Scientist: The target is a DNA-binding PadR family transcriptional regulator from Catenuloplanes.

Target sequence: MNPIRVTPVVADVLAVFLRDPAAERYGLDLIRGSGHAGGTVYPILFRLRAGGWAEARWEDAGDRPARRRYRLTGDGIRTAVGGVA

Starting nanobody, numbered sequentially: QVQLQESGGGTVQPGGSLKLSCSAAPERTFRINAMGWFRQAPGQEREFVAGINLFNGNTYYADSVKGRFTISRDNAMNAVYLQMNSVKAEDTAVYYCAAQAVGIRIRDEEFYKYWGQGTQVTVSS

In silico complex, binder last:
Amino acid sequence: MNPIRVTPVVADVLAVFLRDPAAERYGLDLIRGSGHAGGTVYPILFRLRAGGWAEARWEDAGDRPARRRYRLTGDGIRTAVGGVA
Amino acid sequence: QVQLQESGGGTVQPGGSLKLSCSAAPERTFRINAMGWFRQAPGQEREFVAGINLFNGNTYYADSVKGRFTISRDNAMNAVYLQMNSVKAEDTAVYYCAAQAVGIRIRDEEFYKYWGQGTQVTVSS
């Protein structure tokens, strides 16, 4: 799988994670923090996960759809701060 | 939001030296992982001059300034400097300090979200 291309919009989403990389985020947190709509942010999250730069955990599995909590992987953090090529 | 403050611009003779300074004051928990200098001469597109990744300290230079300009940072704060040595007439421009939250694409203007007002550097006899 090809690495995700980091555009300025992707960088905006990464910036939200970098405020506190240990914190897990809901998609709505990333929408609010990046300034981009869900139609932009969710495809980015999908590509970050597909590339191994982000991971998600399911919160609940009750009667309503579970929400995913997202965080950057170690590779994702290193790439976002420019630590690896 | 990040506020950037440039200083140090002015007039310098060819072959001379000048040092530009830029400080960044983040308003919230917003982190800055790279800072850079760009310049724009009249009638020209703004161009990258020098940049630094604040996480790892790596520096980047446009080919036109390599060996003459040095970017450095203040260890105690979000501040960077551009030491301009052996200046030439073609270095005349407005110099802009810029910052970005990520530490990648250091040369790419589009990744810099925070910009100063610019400081004039004029190289003249």
């Amino acid at each position: 799988m090809n690495p995700i291309r980091v555009t300025p919009v992707v960088a905006d989403v990464l910036a939200v994670f970098l405020r506190d990389p240990a914190a897990e985020r809901y998609g709505l947190d990333l929408i609010r923090g990046s300034g981009h709509a869900g139609g932009t942010v969710y495809p980015i999250l999908f590509r970050l996960r597909a590339g191994g730069w982000a991971e998600a955990r399911w919160e609940d599995a009750g009667d309503r759809p579970a929400r995913r909590r997202y965080r950057l992987t170690g590779d994702g953090i290193r790439t976002a701060v420019g630590g690896v090529a | 939001q990040v506020q950037l403050q440039e200083s140090g611009g002015g007039t310098v003779q060819p072959g001379g030296s000048l040092k530009l300074s830029c400080s960044a004051a983040p308003e919230r928990t917003f982190r800055i992982n790279a800072m850079g200098w760009f310049r724009q001469a009249p009638g020209q597109e703004r161009e990258f001059v020098a940049g630094i990744n604040l996480f790892n300290g790596n520096t980047y230079y446009a080919d036109s300034v390599k060996g003459r300009f040095t970017i450095s940072r203040d260890n105690a704060m979000n501040a960077v400097y551009l030491q301009m040595n052996s200046v030439k007439a073609e270095d005349t421009a407005v110099y802009y300090c810029a910052a970005q939250a990520v530490g990648i694409r250091i040369r790419d203007e589009e990744f810099y979200k925070y910009w100063g007002q610019g400081t004039q550097v004029t190289v003249s006899s």

Colleague: Every structure and outcome here is a prediction, and none comes from a measurement.

Scientist: What happens when the nanobody takes F55L in CDR2 and G103E in CDR3?

Colleague: The pair is predicted to be strongly deleterious. In the parent sequence, F55 rests against target V81, and the G103 backbone hydrogen-bonds to the backbone of target A80. The mutant has no reliable pose. Glutamate may crowd that close approach, though either mutation could be responsible.

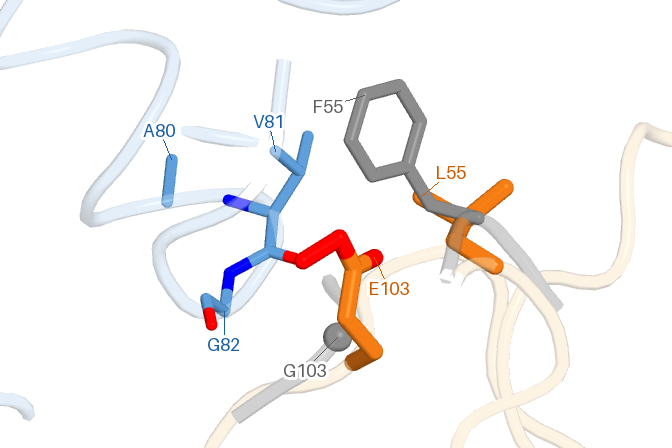
G103E and F55L near target A80, V81 and G82, with old side chains gray, new ones orange and target residues blue. These views use one predicted model apiece and draw its polar contacts as dashes; the discussion ignores those that don't recur across predictions.

Scientist: And N53S in CDR2 with V102A in CDR3?

Colleague: Predicted binding is much weaker. N53 hydrogen-bonds to the backbone of target V81, and V102 touches target A11. Both replacements are shorter and may fall short of those partners, but the modelled complex is too uncertain to tell.

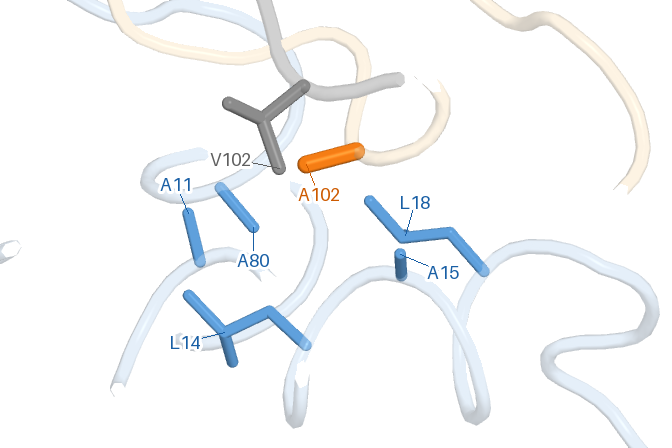
V102A near target A11, L14, A15, L18 and A80.

Scientist: What about isoleucine in two places, F55I and G103I?

Colleague: That is predicted to be very damaging, leaving no dependable binding mode. Isoleucine stays hydrophobic at 55 but lacks the flat ring that covers target V81. At 103, its branching could hinder the backbone's approach to target A80.

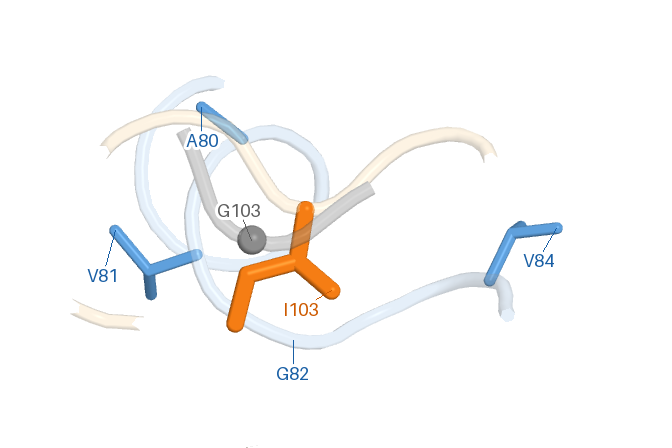
G103I near target A80, V81, G82 and V84.

Scientist: Suppose F55I is paired with R105I in CDR3.

Colleague: Predicted binding is sharply reduced, and the nanobody's placement is unclear. R105 only grazes target R5 and V6, so it has little direct contact to lose. Removing the F55 ring may matter more, although arginine could also help keep the loop solvated.

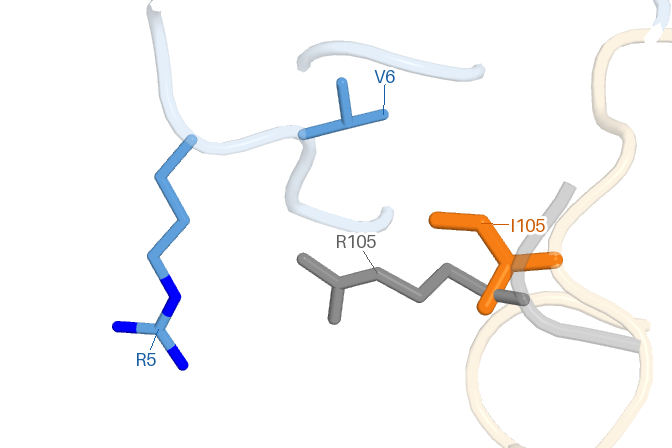
R105I, overlaid on the parent pose, near target R5 and V6.

Scientist: How do R105V and K113P fare, both in CDR3?

Colleague: They are predicted to be highly deleterious, with no trustworthy pose. Besides changing the marginal R105, the mutant removes the lysine that forms a salt bridge with target D12. Proline cannot supply that charge and may also distort the loop.

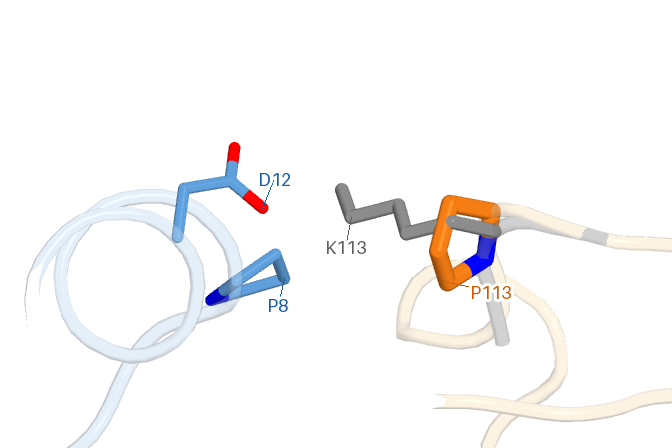
K113P, overlaid on the parent pose, near target P8 and D12.

Scientist: What do V102T and I104L do, on either side of G103?

Colleague: Together they are predicted to be beneficial, and this mutant becomes the parent sequence. Threonine, shaped much like valine, keeps the contact with target A11. Leucine retains isoleucine's contacts with target V6 and A80 and also reaches G83. Branching farther from the backbone may suit this nonpolar patch, but the credit belongs to the pair.

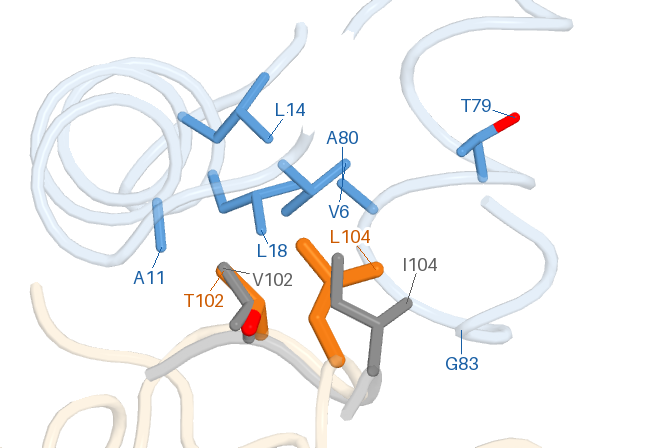
I104L and V102T near target V6, A11, A80 and G83.

Scientist: From that parent, what about G103I with L104F?

Colleague: Predicted binding is far weaker, and no convincing complex emerges. Both residues grow, one at the backbone hydrogen bond to target A80 and the other where leucine meets V6, A80 and G83. The loop may lack room for the added bulk.

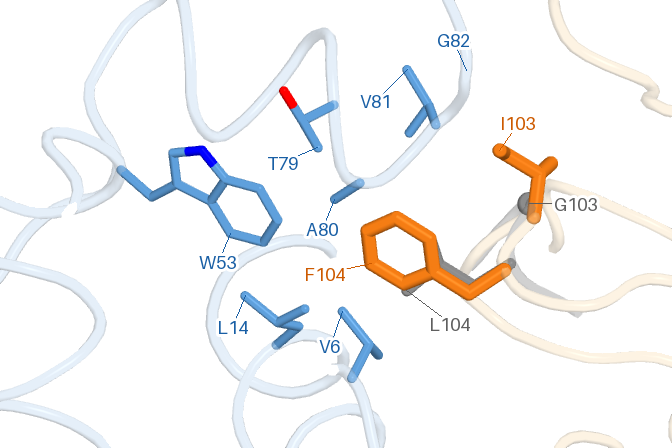
L104F and G103I near target V6, L14, T79, A80 and V81.

Scientist: And F55I combined with T102L?

Colleague: The combination is predicted to be severely damaging, with the pose unresolved. Leucine may be too large where threonine sits against target A11. However, F55I again takes the ring away from target V81, so neither can be blamed alone.

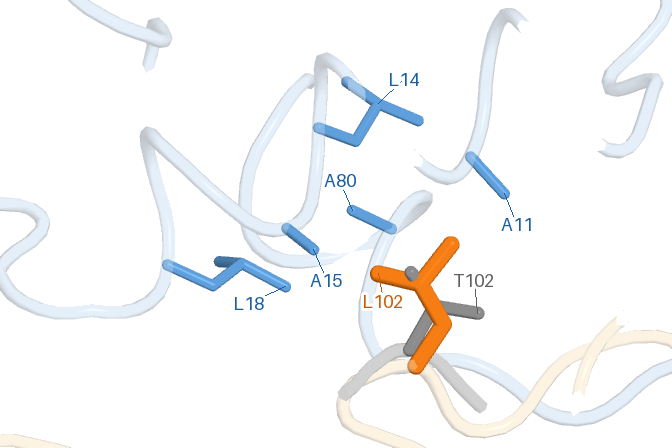
T102L near target A11, L14, A15 and L18.

Scientist: What comes of F30I in CDR1 with L104V?

Colleague: Predicted binding is greatly reduced. F30 lies against target R19, whereas I30 makes no lasting contact. V104 keeps target A80 but loses V6 and G83, and the nanobody's N33 parts from target V81. The smaller side chains seem unable to span the same surface.

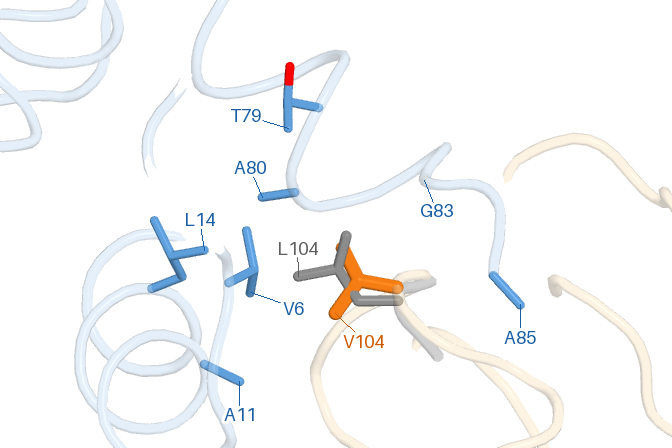
L104V near target V6, T79, A80 and G83.

Scientist: How about L104I with D108G, also in CDR3?

Colleague: This mutant is predicted to be strongly deleterious, and it lacks a credible pose. It gives up the leucine that reaches target G83, though isoleucine works in the starting nanobody. D108 has no stable target contact, so any harm from glycine might come through a floppier loop.

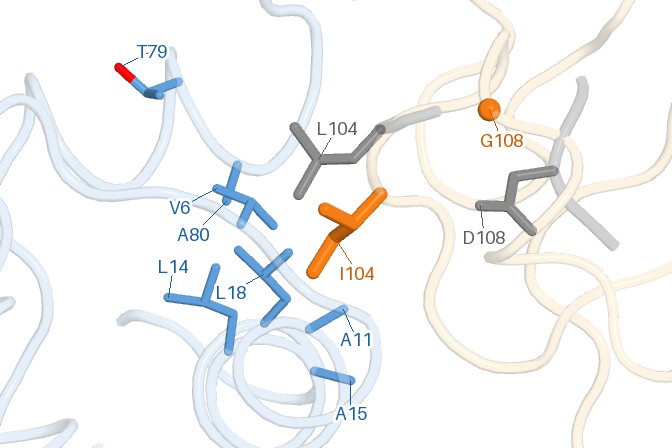
L104I and D108G, with target V6, A11, T79 and A80.

Scientist: What if two CDR3 side chains shrink, with T102A and E110D?

Colleague: Predicted binding becomes much weaker. In the parent sequence, T102 touches target A11 and E110 leans on target P8. Shortening them could loosen both contacts, but the mutant's pose is too doubtful to confirm it.

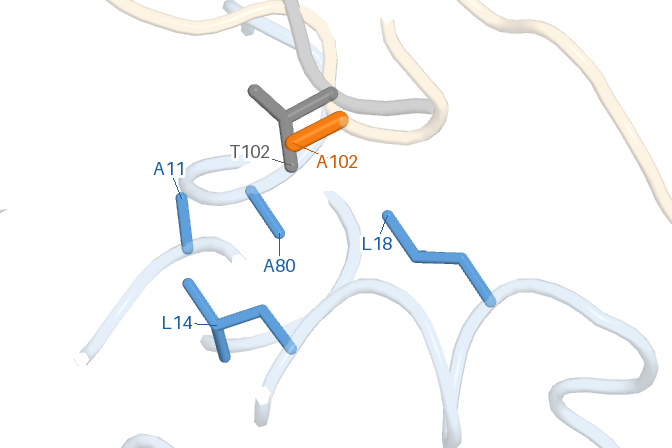
T102A near target A11, L14, L18 and A80.

Scientist: And T29S in CDR1 alongside F55L?

Colleague: They are predicted to be very damaging. Serine loses threonine's faint contact with target R19, while L55 still touches target V81. Elsewhere, the nanobody's F30 leaves R19 and its L104 leaves G83. Modest substitutions can apparently disturb contacts beyond their own positions.

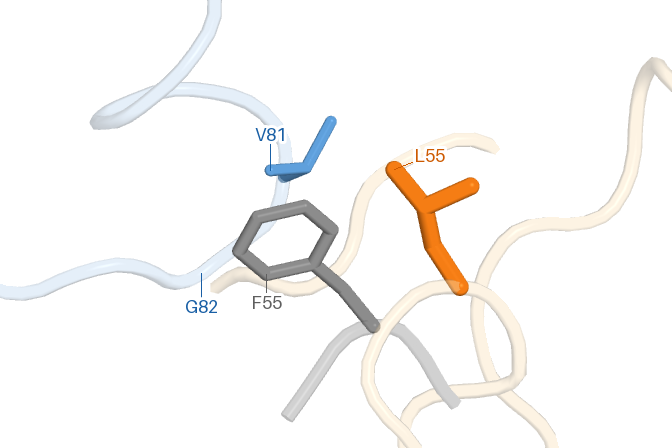
F55L near target V81 and G82.

Scientist: What about T29V and N33F, both in CDR1?

Colleague: The pair is predicted to be roughly neutral, so the parent sequence stays. V29 skims target R19 as threonine does. F33 keeps the contact with target V81 and adds L18, both natural partners for a nonpolar ring. The nanobody's T102 gains target A15, but its L104 loses G83, which may offset the gains.

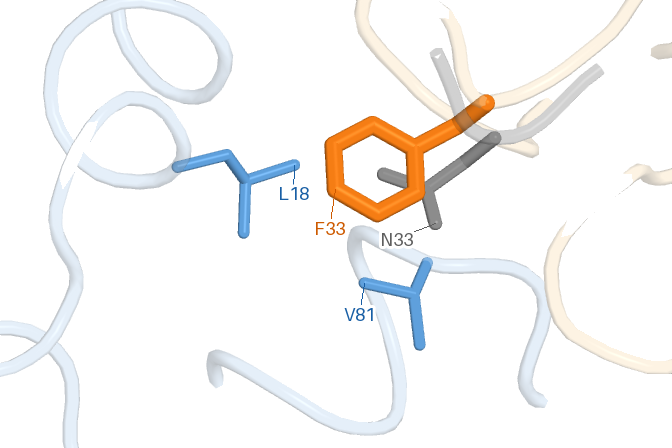
N33F near target L18 and V81.

Scientist: How does T29S do with G103I?

Colleague: Predicted binding drops steeply, with no well-defined complex. T29 has only a glancing contact with target R19, while G103 holds the backbone link to A80. That makes the lost glycine the likelier cause, although T29S is not tested alone.

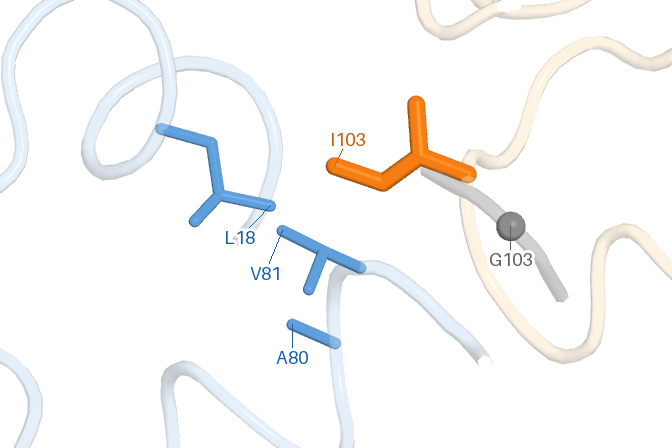
G103I near target L18, A80 and V81.

Scientist: And T102G together with L104I?

Colleague: That is predicted to be highly deleterious, and the pose is uncertain. Glycine removes the side chain that meets target A11 and, next to G103, may leave the loop too flexible. Isoleucine also undoes the leucine that touches target V6, A80 and G83.

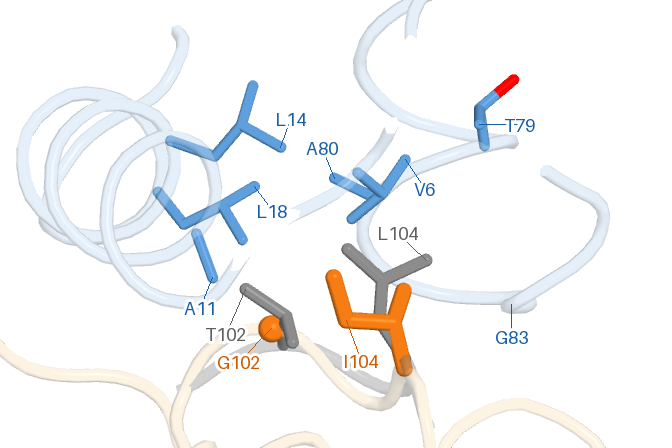
L104I and T102G, overlaid on the parent pose, near target V6, A11, A80 and G83.

Scientist: What is the effect of N33L with G103Q?

Colleague: Predicted binding is far weaker, without a reliable placement. N33 contacts target V81, and since phenylalanine is tolerated there in another mutant, hydrophobicity at 33 seems an unlikely culprit. More plausibly, glutamine obstructs the backbone's approach to target A80.

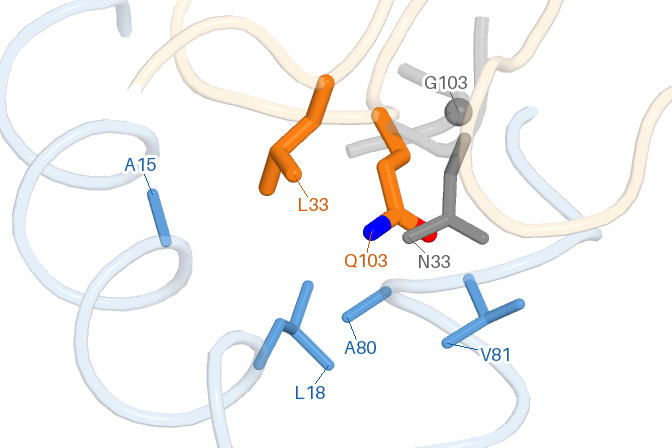
G103Q and N33L near target A15, L18, A80 and V81.

Scientist: What about changing charges, with T29D and E110Q?

Colleague: Predicted binding is improved, and both mutations enter the parent sequence. D29 still only brushes target R19, and Q110 touches target P8 more lightly than glutamate does, so the contacts don't explain the gain. Adding negative charge near R19, or removing it from a loop that approaches target D12, might help electrostatically.

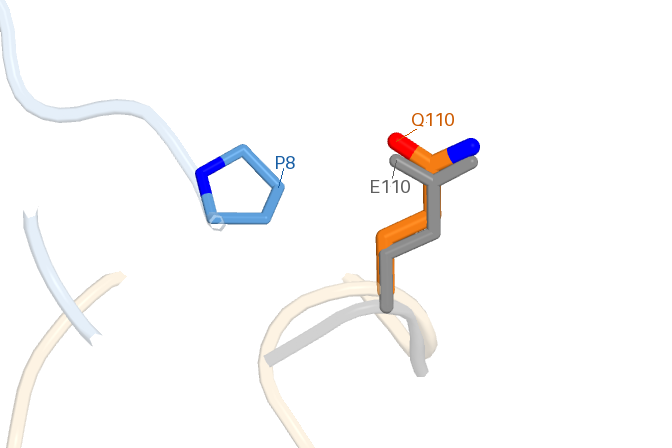
E110Q beside target P8.

Scientist: And D29E with F111Y in CDR3?

Colleague: Those are predicted to be severely damaging, leaving no dependable pose. Position 29 keeps its charge and has little contact with target R19 to lose. F111, however, nestles against target V6, T7, P8 and A11, where tyrosine's hydroxyl might clash or lack a partner. The two effects cannot be separated.

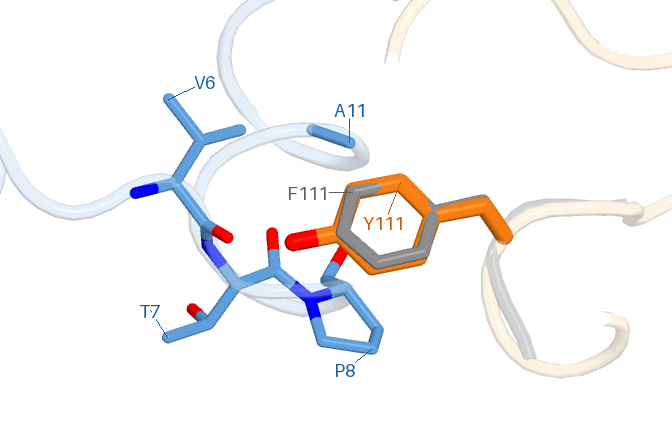
F111Y, overlaid on the parent pose, near target V6, T7, P8 and A11.

Scientist: Which design comes out best overall?

Colleague: The one carrying T29D, V102T, I104L and E110Q. Its predicted binding is much stronger than the starting nanobody's, with moderate confidence in the interface. In this model, N53 and N56 both hydrogen-bond to the backbone of target G82, while L104 holds V6 and A80 without the G83 contact.

Final sequence: QVQLQESGGGTVQPGGSLKLSCSAAPERDFRINAMGWFRQAPGQEREFVAGINLFNGNTYYADSVKGRFTISRDNAMNAVYLQMNSVKAEDTAVYYCAAQATGLRIRDEQFYKYWGQGTQVTVSS

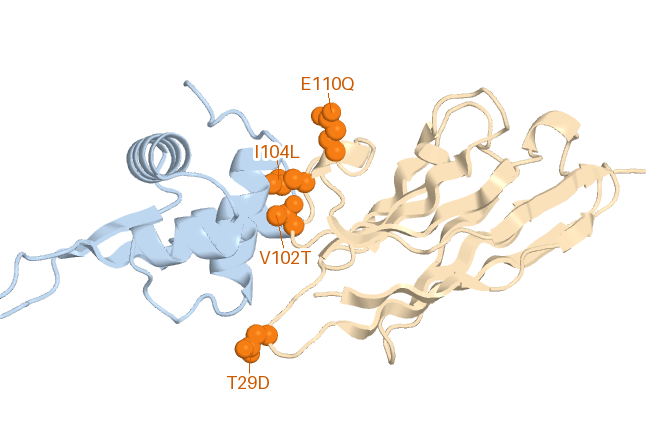
The final complex, with the target pale blue, the nanobody pale orange and side chains that differ from the start as orange spheres.

Scientist: So what does this target want from a binder?

Colleague: The predictions favor close nonpolar packing supported by hydrogen bonds to the target's backbone. In CDR3, that means alanine at 101 against target A15, a compact branched residue such as threonine at 102 against A11, glycine at 103 beside A80, and leucine at 104 against V6 and A80. F111 covers target V6, T7, P8 and A11, and K113 supplies a positive charge for D12.

In the other loops, they favor phenylalanine at 30 for target R19 and at 55 for V81, with asparagines at 53 and 56 for the backbone around V81 and G82. Position 33 appears to accept asparagine or phenylalanine, and D29 with Q110 is favored as a pair.

They argue against any side chain at 103, shrinking or enlarging 102 and 104, replacing the contacting phenylalanines, or losing the salt bridge. Since every mutant changes two residues, these preferences for individual positions remain inferences.